# Binder edits at a helix and loop surface of dihydroneopterin aldolase

Target, dihydroneopterin aldolase from Nisaea (possibly a single domain): MARDRIGDNVTSLDVVRESAANPERQPSYTVKIRDLVLNMFIGVHEFEKAKPQRVKVSVELTLDYPEEGIGNHYSRVFCYETFIGRIRMIAEAGHVLLVEGFAERICDLAFDDRRIRAVKVEVEKLDIFSDAAGVGTLIEKFRPQD

Starting design, an 84-residue helical minibinder: DDELLLAFHERLKKKYKGNLLVYLFLFYAFMIVASESPEEREEYRRKMREEFAQKSPPAQKLFEEMLAEFEEFEEELEEEEEEQ

The two are predicted to dock like this:
């Protein structure tokens, strides 16, 4: 291992890779899903139970960056297709009471992938007020420490 | 092998187009293949079985079909691993 002898004896290389020695600076990357629009039943009001409304979902996922890099290795990427499909499953399964609850369930889906360190989810109802683009919540969660 | 995994994902998406359950299955299939720890792979297999066991009988039948295809794919992966 060519780097081990130089790295062990030269703290400047360890400083350059400070992110690896400092947990807060572990290499990471971000996957973004922006403005996914769903038609779904959501909300506490009776008129919201009567028909679906437009809900906009945005997700930002923070993942550990693989030591070997991603390159062209499909097994090393986050598959946003399956993630979006699972979000659609929640939306189609029945009436969702609160935007906060929907956002929390999306966070739970994200953490099923052990590579995910953090998730930020924004959920907005688009049809509630004619003079507002949307109303909703933004939730950010971090993977619990073991 | 990444080529085989991608082909498997595309084949199932095409075969079960319009059924969202395929994405639930593919999530688990991906995580099983991508996990390097036998313990992590077994945990994802357990979670997959538990989640589909709570679905309707038609969904459970669909799960068995996708699982049979995944097991065949896993044999292909083992064969390629042995050739290297």
């Amino acid at each position: 291992m060519a780097r081990d002898r130089i790295g062990d004896n030269v703290t400047s290389l360890d400083v350059v890779r400070e992110s690896a020695a400092n947990p807060e600076r572990q290499p990471s990357y971000t996957v973004k899903i922006r403005d996914l629009v769903l038609n779904m039943f959501i909300g506490v009001h009776e008129f919201e139970k009567a028909k679906p409304q437009r809900v906009k979902v945005s997700v930002e996922l923070t993942l550990d960056y693989p030591e070997e890099g991603i390159g062209n290795h499909y097994s090393r990427v986050f598959c946003y297709e399956t993630f979006i499909g699972r979000i659609r499953m929640i939306a189609e399964a029945g009436h969702v009471l609160l935007v906060e609850g929907f956002a929390e369930r999306i966070c739970d889906l994200a953490f099923d992938d052990r590579r995910i360190r953090a998730v930020k989810v924004e959920v907005e109802k688009l049809d509630i007020f004619s003079d507002a683009a949307g109303v909703g919540t933004l939730i950010e969660k971090f993977r619990p420490q073991d | 092998d990444d080529e085989l995994l991608l082909a498997f994902h595309e084949r199932l998406k095409k075969k079960y187009k319009g059924n969202l359950l395929v994405y639930l299955f593919l999530f688990y299939a991906f995580m099983i293949v991508a996990s390097e720890s036998p313990e992590e792979r077994e945990e994802y297999r357990r979670k997959m079985r538990e989640e589909f066991a709570q679905k309707s009988p038609p969904a459970q039948k669909l799960f068995e079909e996708m699982l049979a295809e995944f097991e065949e794919f896993e044999e292909e992966l083992e064969e390629e691993e042995e050739e290297q």

The target site includes Tyr74 and Ser75, a helical face running from Glu81 to Glu92, and a charged stretch from Asp112 to Arg115. All structures and outcomes described here are computed predictions, plausible but untested by experiment.

Each round modifies the running best, initially the starting design, and edits carry forward only where stated. Residues belong to the binder unless marked as the target's.

## Round 1: Tyr23 to Thr and Phe27 to Gly

For this variant, we'd expect binding to be far weaker than the running best's. Tyr23 lies against target Glu81, Thr82 and Gly85, and Phe27 against target Arg86, Asp112 and Asp113. Without these rings, the binder has no reliable placement. Lost packing is a likely cause, and glycine may also destabilize helix 2.

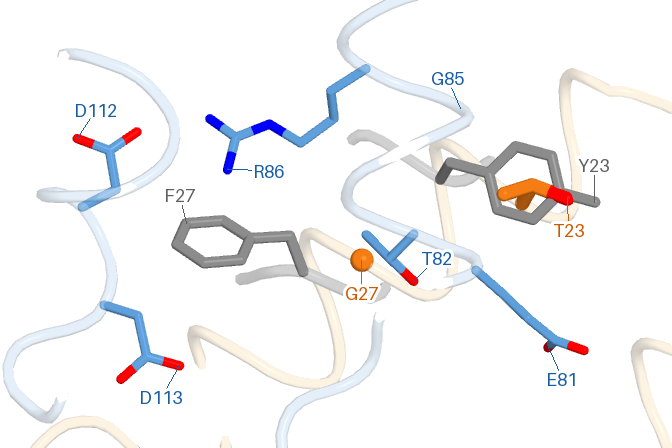
Tyr23 to Thr and Phe27 to Gly, with old side chains gray, new ones orange, and target Glu81, Thr82, Gly85, Arg86, Asp112 and Asp113 blue. Each close-up shows one of several predicted models, with close polar atoms joined by dashes; the text follows the consensus of the predictions, so the two can differ.

## Round 2: Pro57 to Glu

Relative to the running best, this edit makes the predicted interaction neither stronger nor weaker. Position 57 is in helix 4, where neither residue keeps a steady contact with the target.

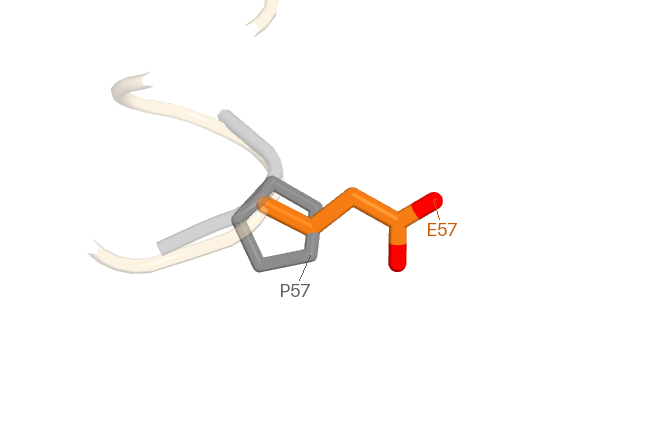
Pro57 to Glu, with no target residue near enough to draw.

## Round 3: Leu20 to Lys and Met31 to Gln

Under these edits, the interface is predicted to become far weaker. On helix 2, Leu20 meets target Arg88, Met89 and Glu92, while Met31 meets target Asp113. The variant does not dock convincingly, perhaps because one or both positions need nonpolar packing despite the nearby charges.

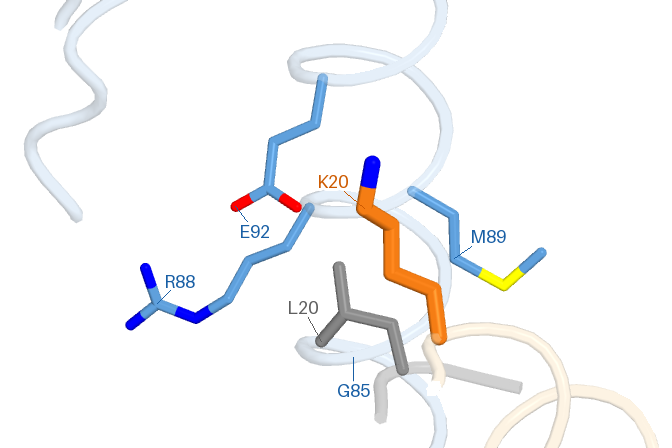
Leu20 to Lys beside target Gly85, Arg88, Met89 and Glu92.

## Round 4: Leu20 to Met and Phe27 to Asp

For this pair, we'd expect much weaker binding than the running best's. No dependable complex emerges. Methionine keeps position 20 nonpolar, whereas Asp27 replaces a ring with a negative charge near target Asp112 and Asp113. That seems the likelier cause, though it is not isolated.

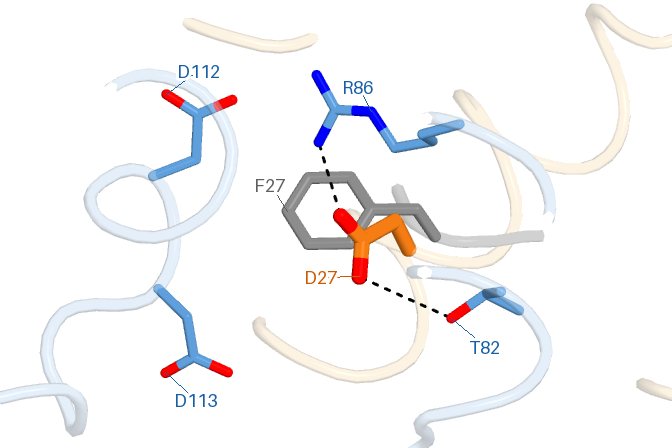
Phe27 to Asp beside target Thr82, Arg86, Asp112 and Asp113.

## Round 5: Phe27 to Tyr

Relative to the running best, tyrosine makes the modelled interaction far weaker. Phe27 rests on target Arg86, Asp112 and Asp113, and merely adding a hydroxyl leaves the binder's placement uncertain. The site may poorly accommodate a longer, more polar ring.

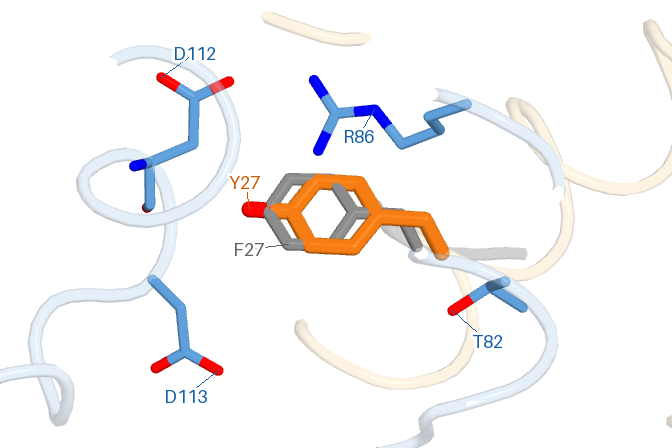
Phe27 to Tyr beside target Thr82, Arg86, Asp112 and Asp113.

## Round 6: His9 to Lys and Met31 to Leu

Under these edits, the interface is predicted to become stronger, and both carry forward. On helix 1, Lys9 hydrogen-bonds to target Tyr74 as histidine does, and its long, positive side chain adds a salt bridge to target Glu81. Leu31 preserves packing against target Asp113, while Phe27 trades that target residue for target Thr82. Either edit could account for the gain.

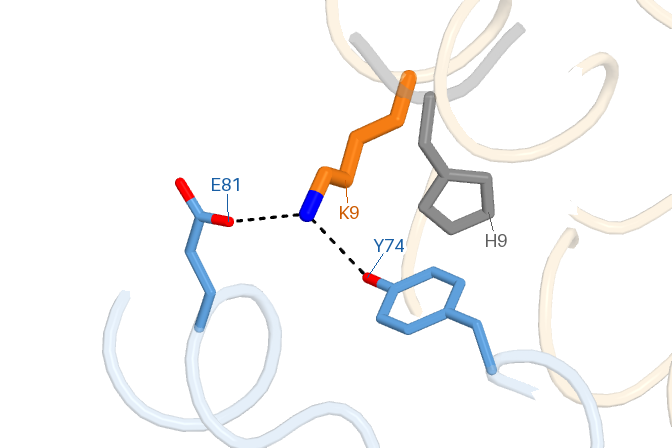
His9 to Lys beside target Tyr74 and Glu81.

## Round 7: Leu6 to Met and Tyr44 to Asp

For this variant, we'd expect binding to fall far below the running best's. Met6 still contacts target Tyr74. On helix 3, Tyr44 lies against target Arg114 and hydrogen-bonds to its backbone, whereas Asp44 offers only a salt bridge to it. Charge pairing may be a poor substitute for the ring's fit, although Met6 could contribute.

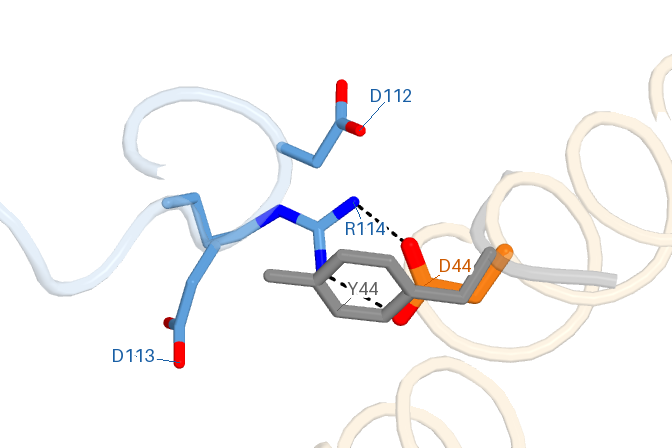
Tyr44 to Asp beside target Asp112, Asp113 and Arg114.

## Round 8: Tyr28 to Phe and Phe30 to His

Relative to the running best, these helix 2 edits strengthen the predicted interaction, and both are kept. His30 retains ring packing against target Tyr74 and Cys79, and adds hydrogen bonds to the target backbone at Ser75 and Val77, which a phenyl ring cannot make. Phe28 gives up a hydrogen bond to target Asp112 but still touches it and gains target Arg86. Elsewhere, Lys9 loses its salt bridge.

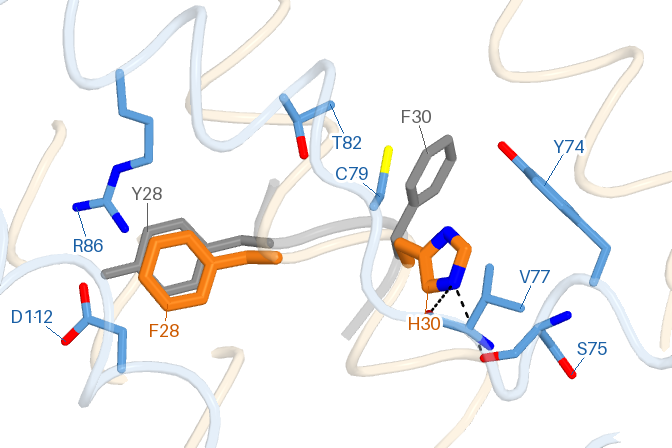
Phe30 to His and Tyr28 to Phe beside target Tyr74, Ser75, Val77, Cys79, Arg86 and Asp112.

## Round 9: Leu21 to Val and Phe28 to Tyr

Under these edits, the interface is expected to become neither stronger nor weaker. Either residue at position 21 only grazes target Met89. Tyr28 regains its hydrogen bond to target Asp112 and leaves target Arg86. This tolerated reversal suggests that His30 supplies most of the preceding gain.

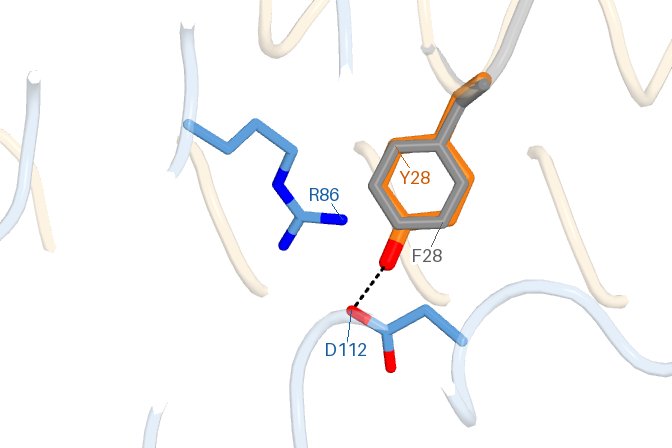
Phe28 to Tyr beside target Arg86 and Asp112.

## Round 10: Asp2 to Leu and Leu31 to Tyr

For this pair, we'd expect binding to be far weaker than the running best's. Asp2 hydrogen-bonds to target Ser75 and the target backbone at Tyr74 and Ser75, a role leucine's side chain cannot fill. Tyr31 may also crowd target Asp113. With no reliable bound structure, neither explanation is confirmed.

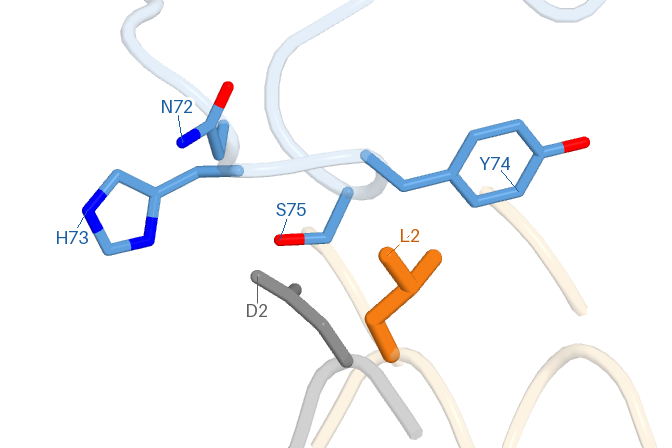
Asp2 to Leu beside target Asn72, His73, Tyr74 and Ser75.

## Round 11: Phe27 to Tyr

Relative to the present running best, tyrosine makes the predicted interaction weaker. Phe27 now nestles among target Phe78, Thr82, Phe83, Arg86 and Asp112. Tyr27 loses target Phe78 but hydrogen-bonds to the backbone of target Leu109. That bond apparently fails to repay the cost of accommodating the hydroxyl, consistent with round 5.

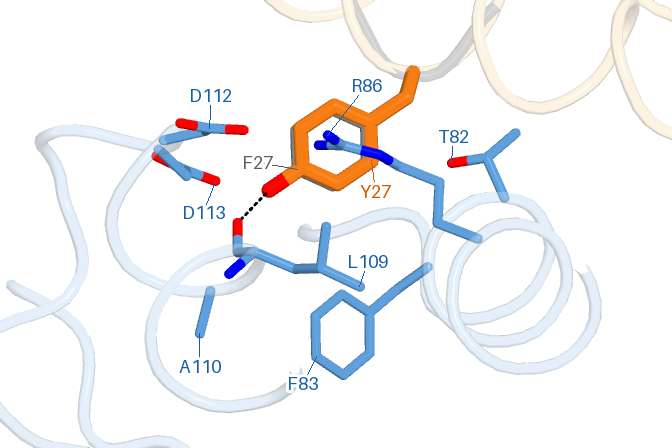
Phe27 to Tyr beside target Thr82, Phe83, Arg86, Leu109 and Asp112.

## Round 12: Tyr23 to Leu and Leu31 to His

Under these edits, the modelled interface becomes far weaker, with no trustworthy docking arrangement. Leucine may cover target Glu81, Thr82 and Gly85 less well than a flat ring, and histidine may fit poorly where Leu31 meets target Asp113.

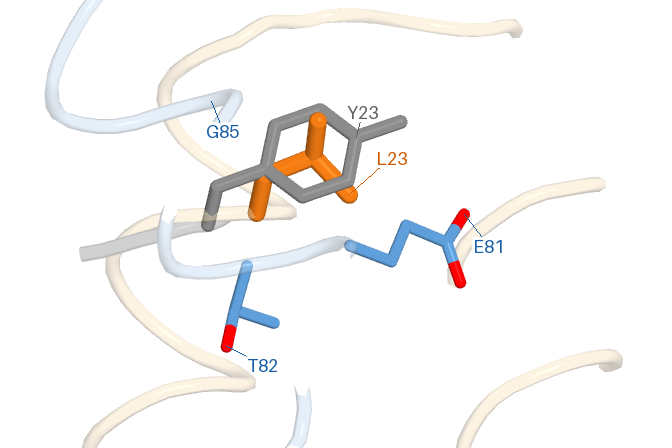
Tyr23 to Leu beside target Glu81, Thr82 and Gly85.

## Round 13: Leu5 to Phe and Leu31 to Asn

For this variant, we'd expect weaker binding than the running best's. Phe5 keeps target Tyr74 but loses target Ser75. Asn31 exchanges packing against target Asp113 for a hydrogen bond to target Arg115. The new polar contact seems not to offset the lost packing.

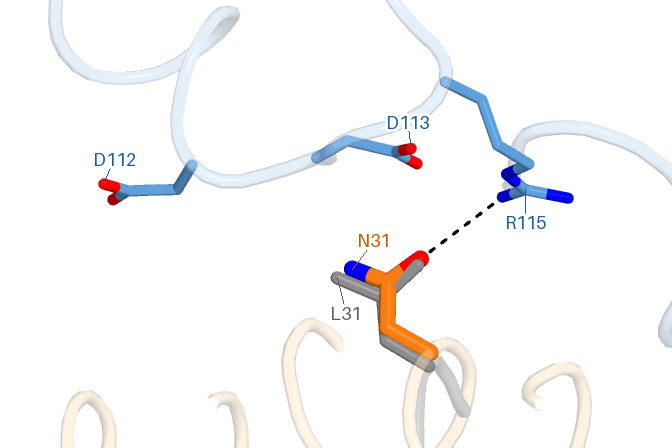
Leu31 to Asn beside target Asp112, Asp113 and Arg115.

## Round 14: Leu24 to Val and Glu51 to Leu

Relative to the running best, these edits make the computed interaction much weaker. The shorter Val24 retains target Met89 but no longer reaches target Arg86. On helix 3, Leu51 only brushes that arginine, losing Glu51's salt bridge. Both edits loosen the hold on the same residue, which plausibly explains the decline.

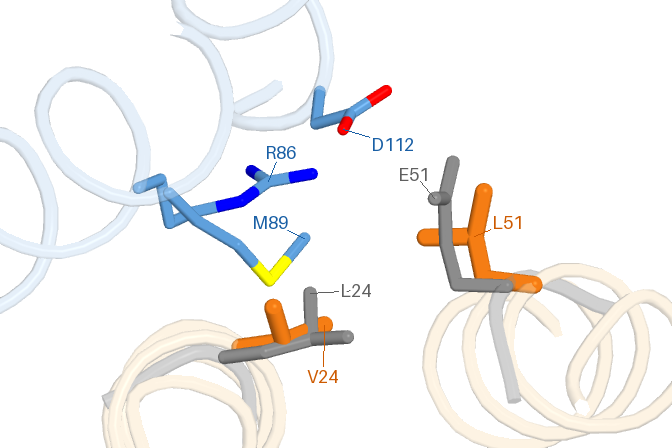
Leu24 to Val and Glu51 to Leu beside target Arg86, Met89 and Asp112.

## Round 15: Ala34 to Gly

Under this edit, the interface is predicted to become stronger, and Gly34 carries forward. Removing the methyl group from helix 2 leaves only a glancing contact with target Ser75. However, His30 gains a hydrogen bond to the backbone of target Tyr74, and loop residue Glu36 gains a salt bridge to target Arg76. Glycine probably lets its neighbours settle more favorably.

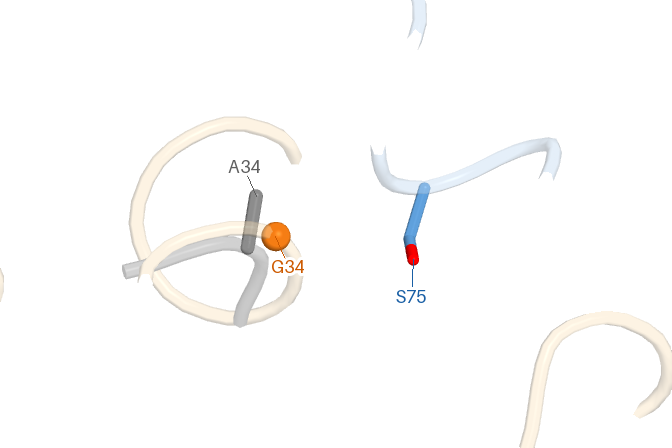
Ala34 to Gly beside target Ser75.

## Round 16: Leu24 to Glu and Glu36 to Asp

For this pair, we'd expect binding on par with the running best's. Glu24 preserves packing against target Arg86 and Met89 and forms a salt bridge to the arginine, while Glu51 loses its own, so the changes may cancel. Asp36, like glutamate, pairs with target Arg76 and sits near the like-charged target Glu68.

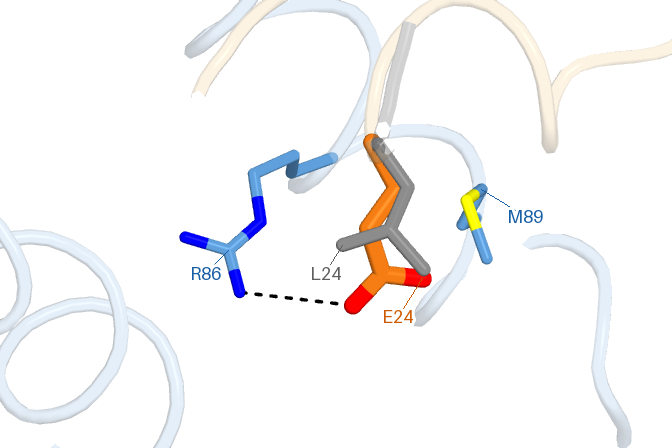
Leu24 to Glu beside target Arg86 and Met89.

## Round 17: Leu5 to Phe and His30 to Arg

Relative to the running best, these edits greatly weaken the predicted interaction. His30 fits against target Tyr74, Ser75 and Cys79 while bonding to the nearby backbone, but the variant cannot be placed reliably. Arginine is probably too long for this space, though Phe5 may share responsibility.

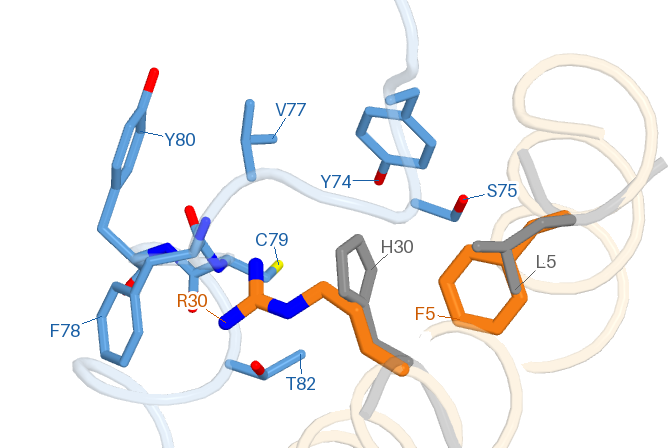
His30 to Arg and Leu5 to Phe, laid onto the earlier design's pose, beside target Tyr74, Ser75, Val77 and Cys79.

## Round 18: Leu6 to Val

Under this edit, the predicted interface stays about as strong. Valine contacts target Tyr74 as leucine does, suggesting that a smaller nonpolar group suffices. Asp2 loses its hydrogen bond to the side chain of target Ser75 without evident cost.

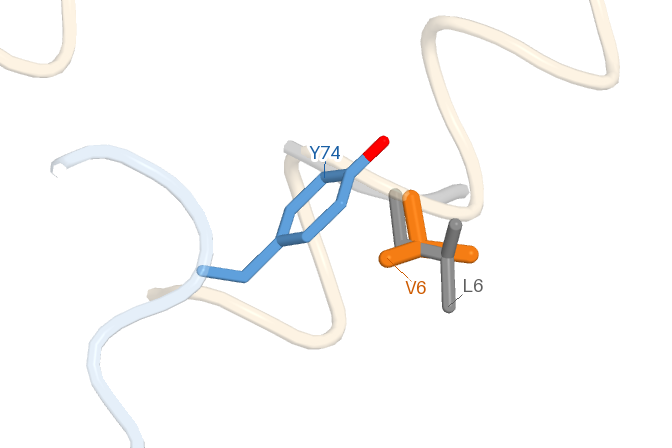
Leu6 to Val beside target Tyr74.

## Round 19: Leu5 to Tyr and Pro58 to Glu

For this variant, we'd expect binding comparable to the running best's. Tyr5 keeps target Tyr74 but loses target Ser75, and position 58 has no lasting target contact either way. Lys9 regains its salt bridge to target Glu81, perhaps offsetting hydrogen bonds to the target backbone lost by Asp2 and His30.

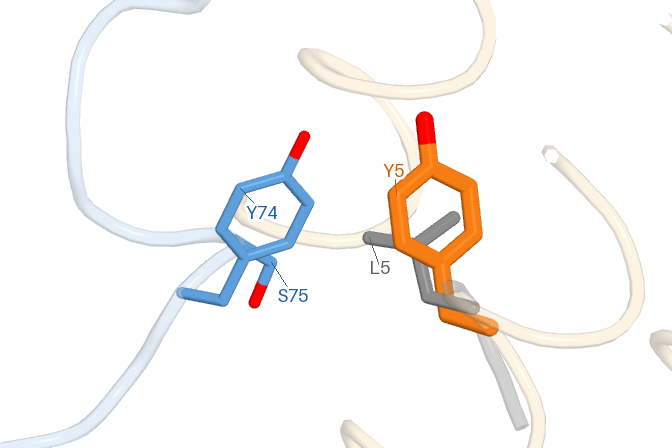
Leu5 to Tyr beside target Tyr74 and Ser75.

## The resulting design

The overall best is the round 15 design, predicted to bind far more strongly than the start. It carries His9 to Lys, Tyr28 to Phe, Phe30 to His, Met31 to Leu and Ala34 to Gly, and its interface is modelled with confidence.

Final sequence: DDELLLAFKERLKKKYKGNLLVYLFLFFAHLIVGSESPEEREEYRRKMREEFAQKSPPAQKLFEEMLAEFEEFEEELEEEEEEQ

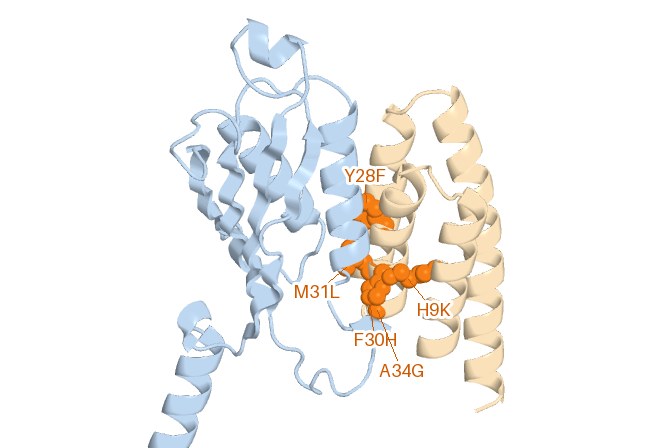
The final complex, with the target pale blue, the binder pale orange, and side chains that differ from the start as orange spheres.

## What the target wants from a binder

The predictions favor an interface built on helix 2, with nonpolar Leu20 and Leu31, aromatic Tyr23 and Phe27, and a side chain at position 24 long enough to reach target Arg86. Around target Tyr74 to Val77, they favor histidine at position 30 for backbone hydrogen bonds and glycine at 34 for room. Asp2, Lys9, Tyr44 and Glu51 provide supporting polar contacts, though these, like several helix 2 preferences, rest on paired edits.

Positions 6, 21, 28 and 36 accept conservative replacements, and 57 and 58 appear to matter little. The predictions disfavor removing or hydroxylating the Phe27 ring, and variants with polar or bulky residues at 31, arginine at 30, or a loosened hold on target Arg86. Although the surface is rich in charges, exchanging close packing for a new salt bridge or hydrogen bond generally does not pay.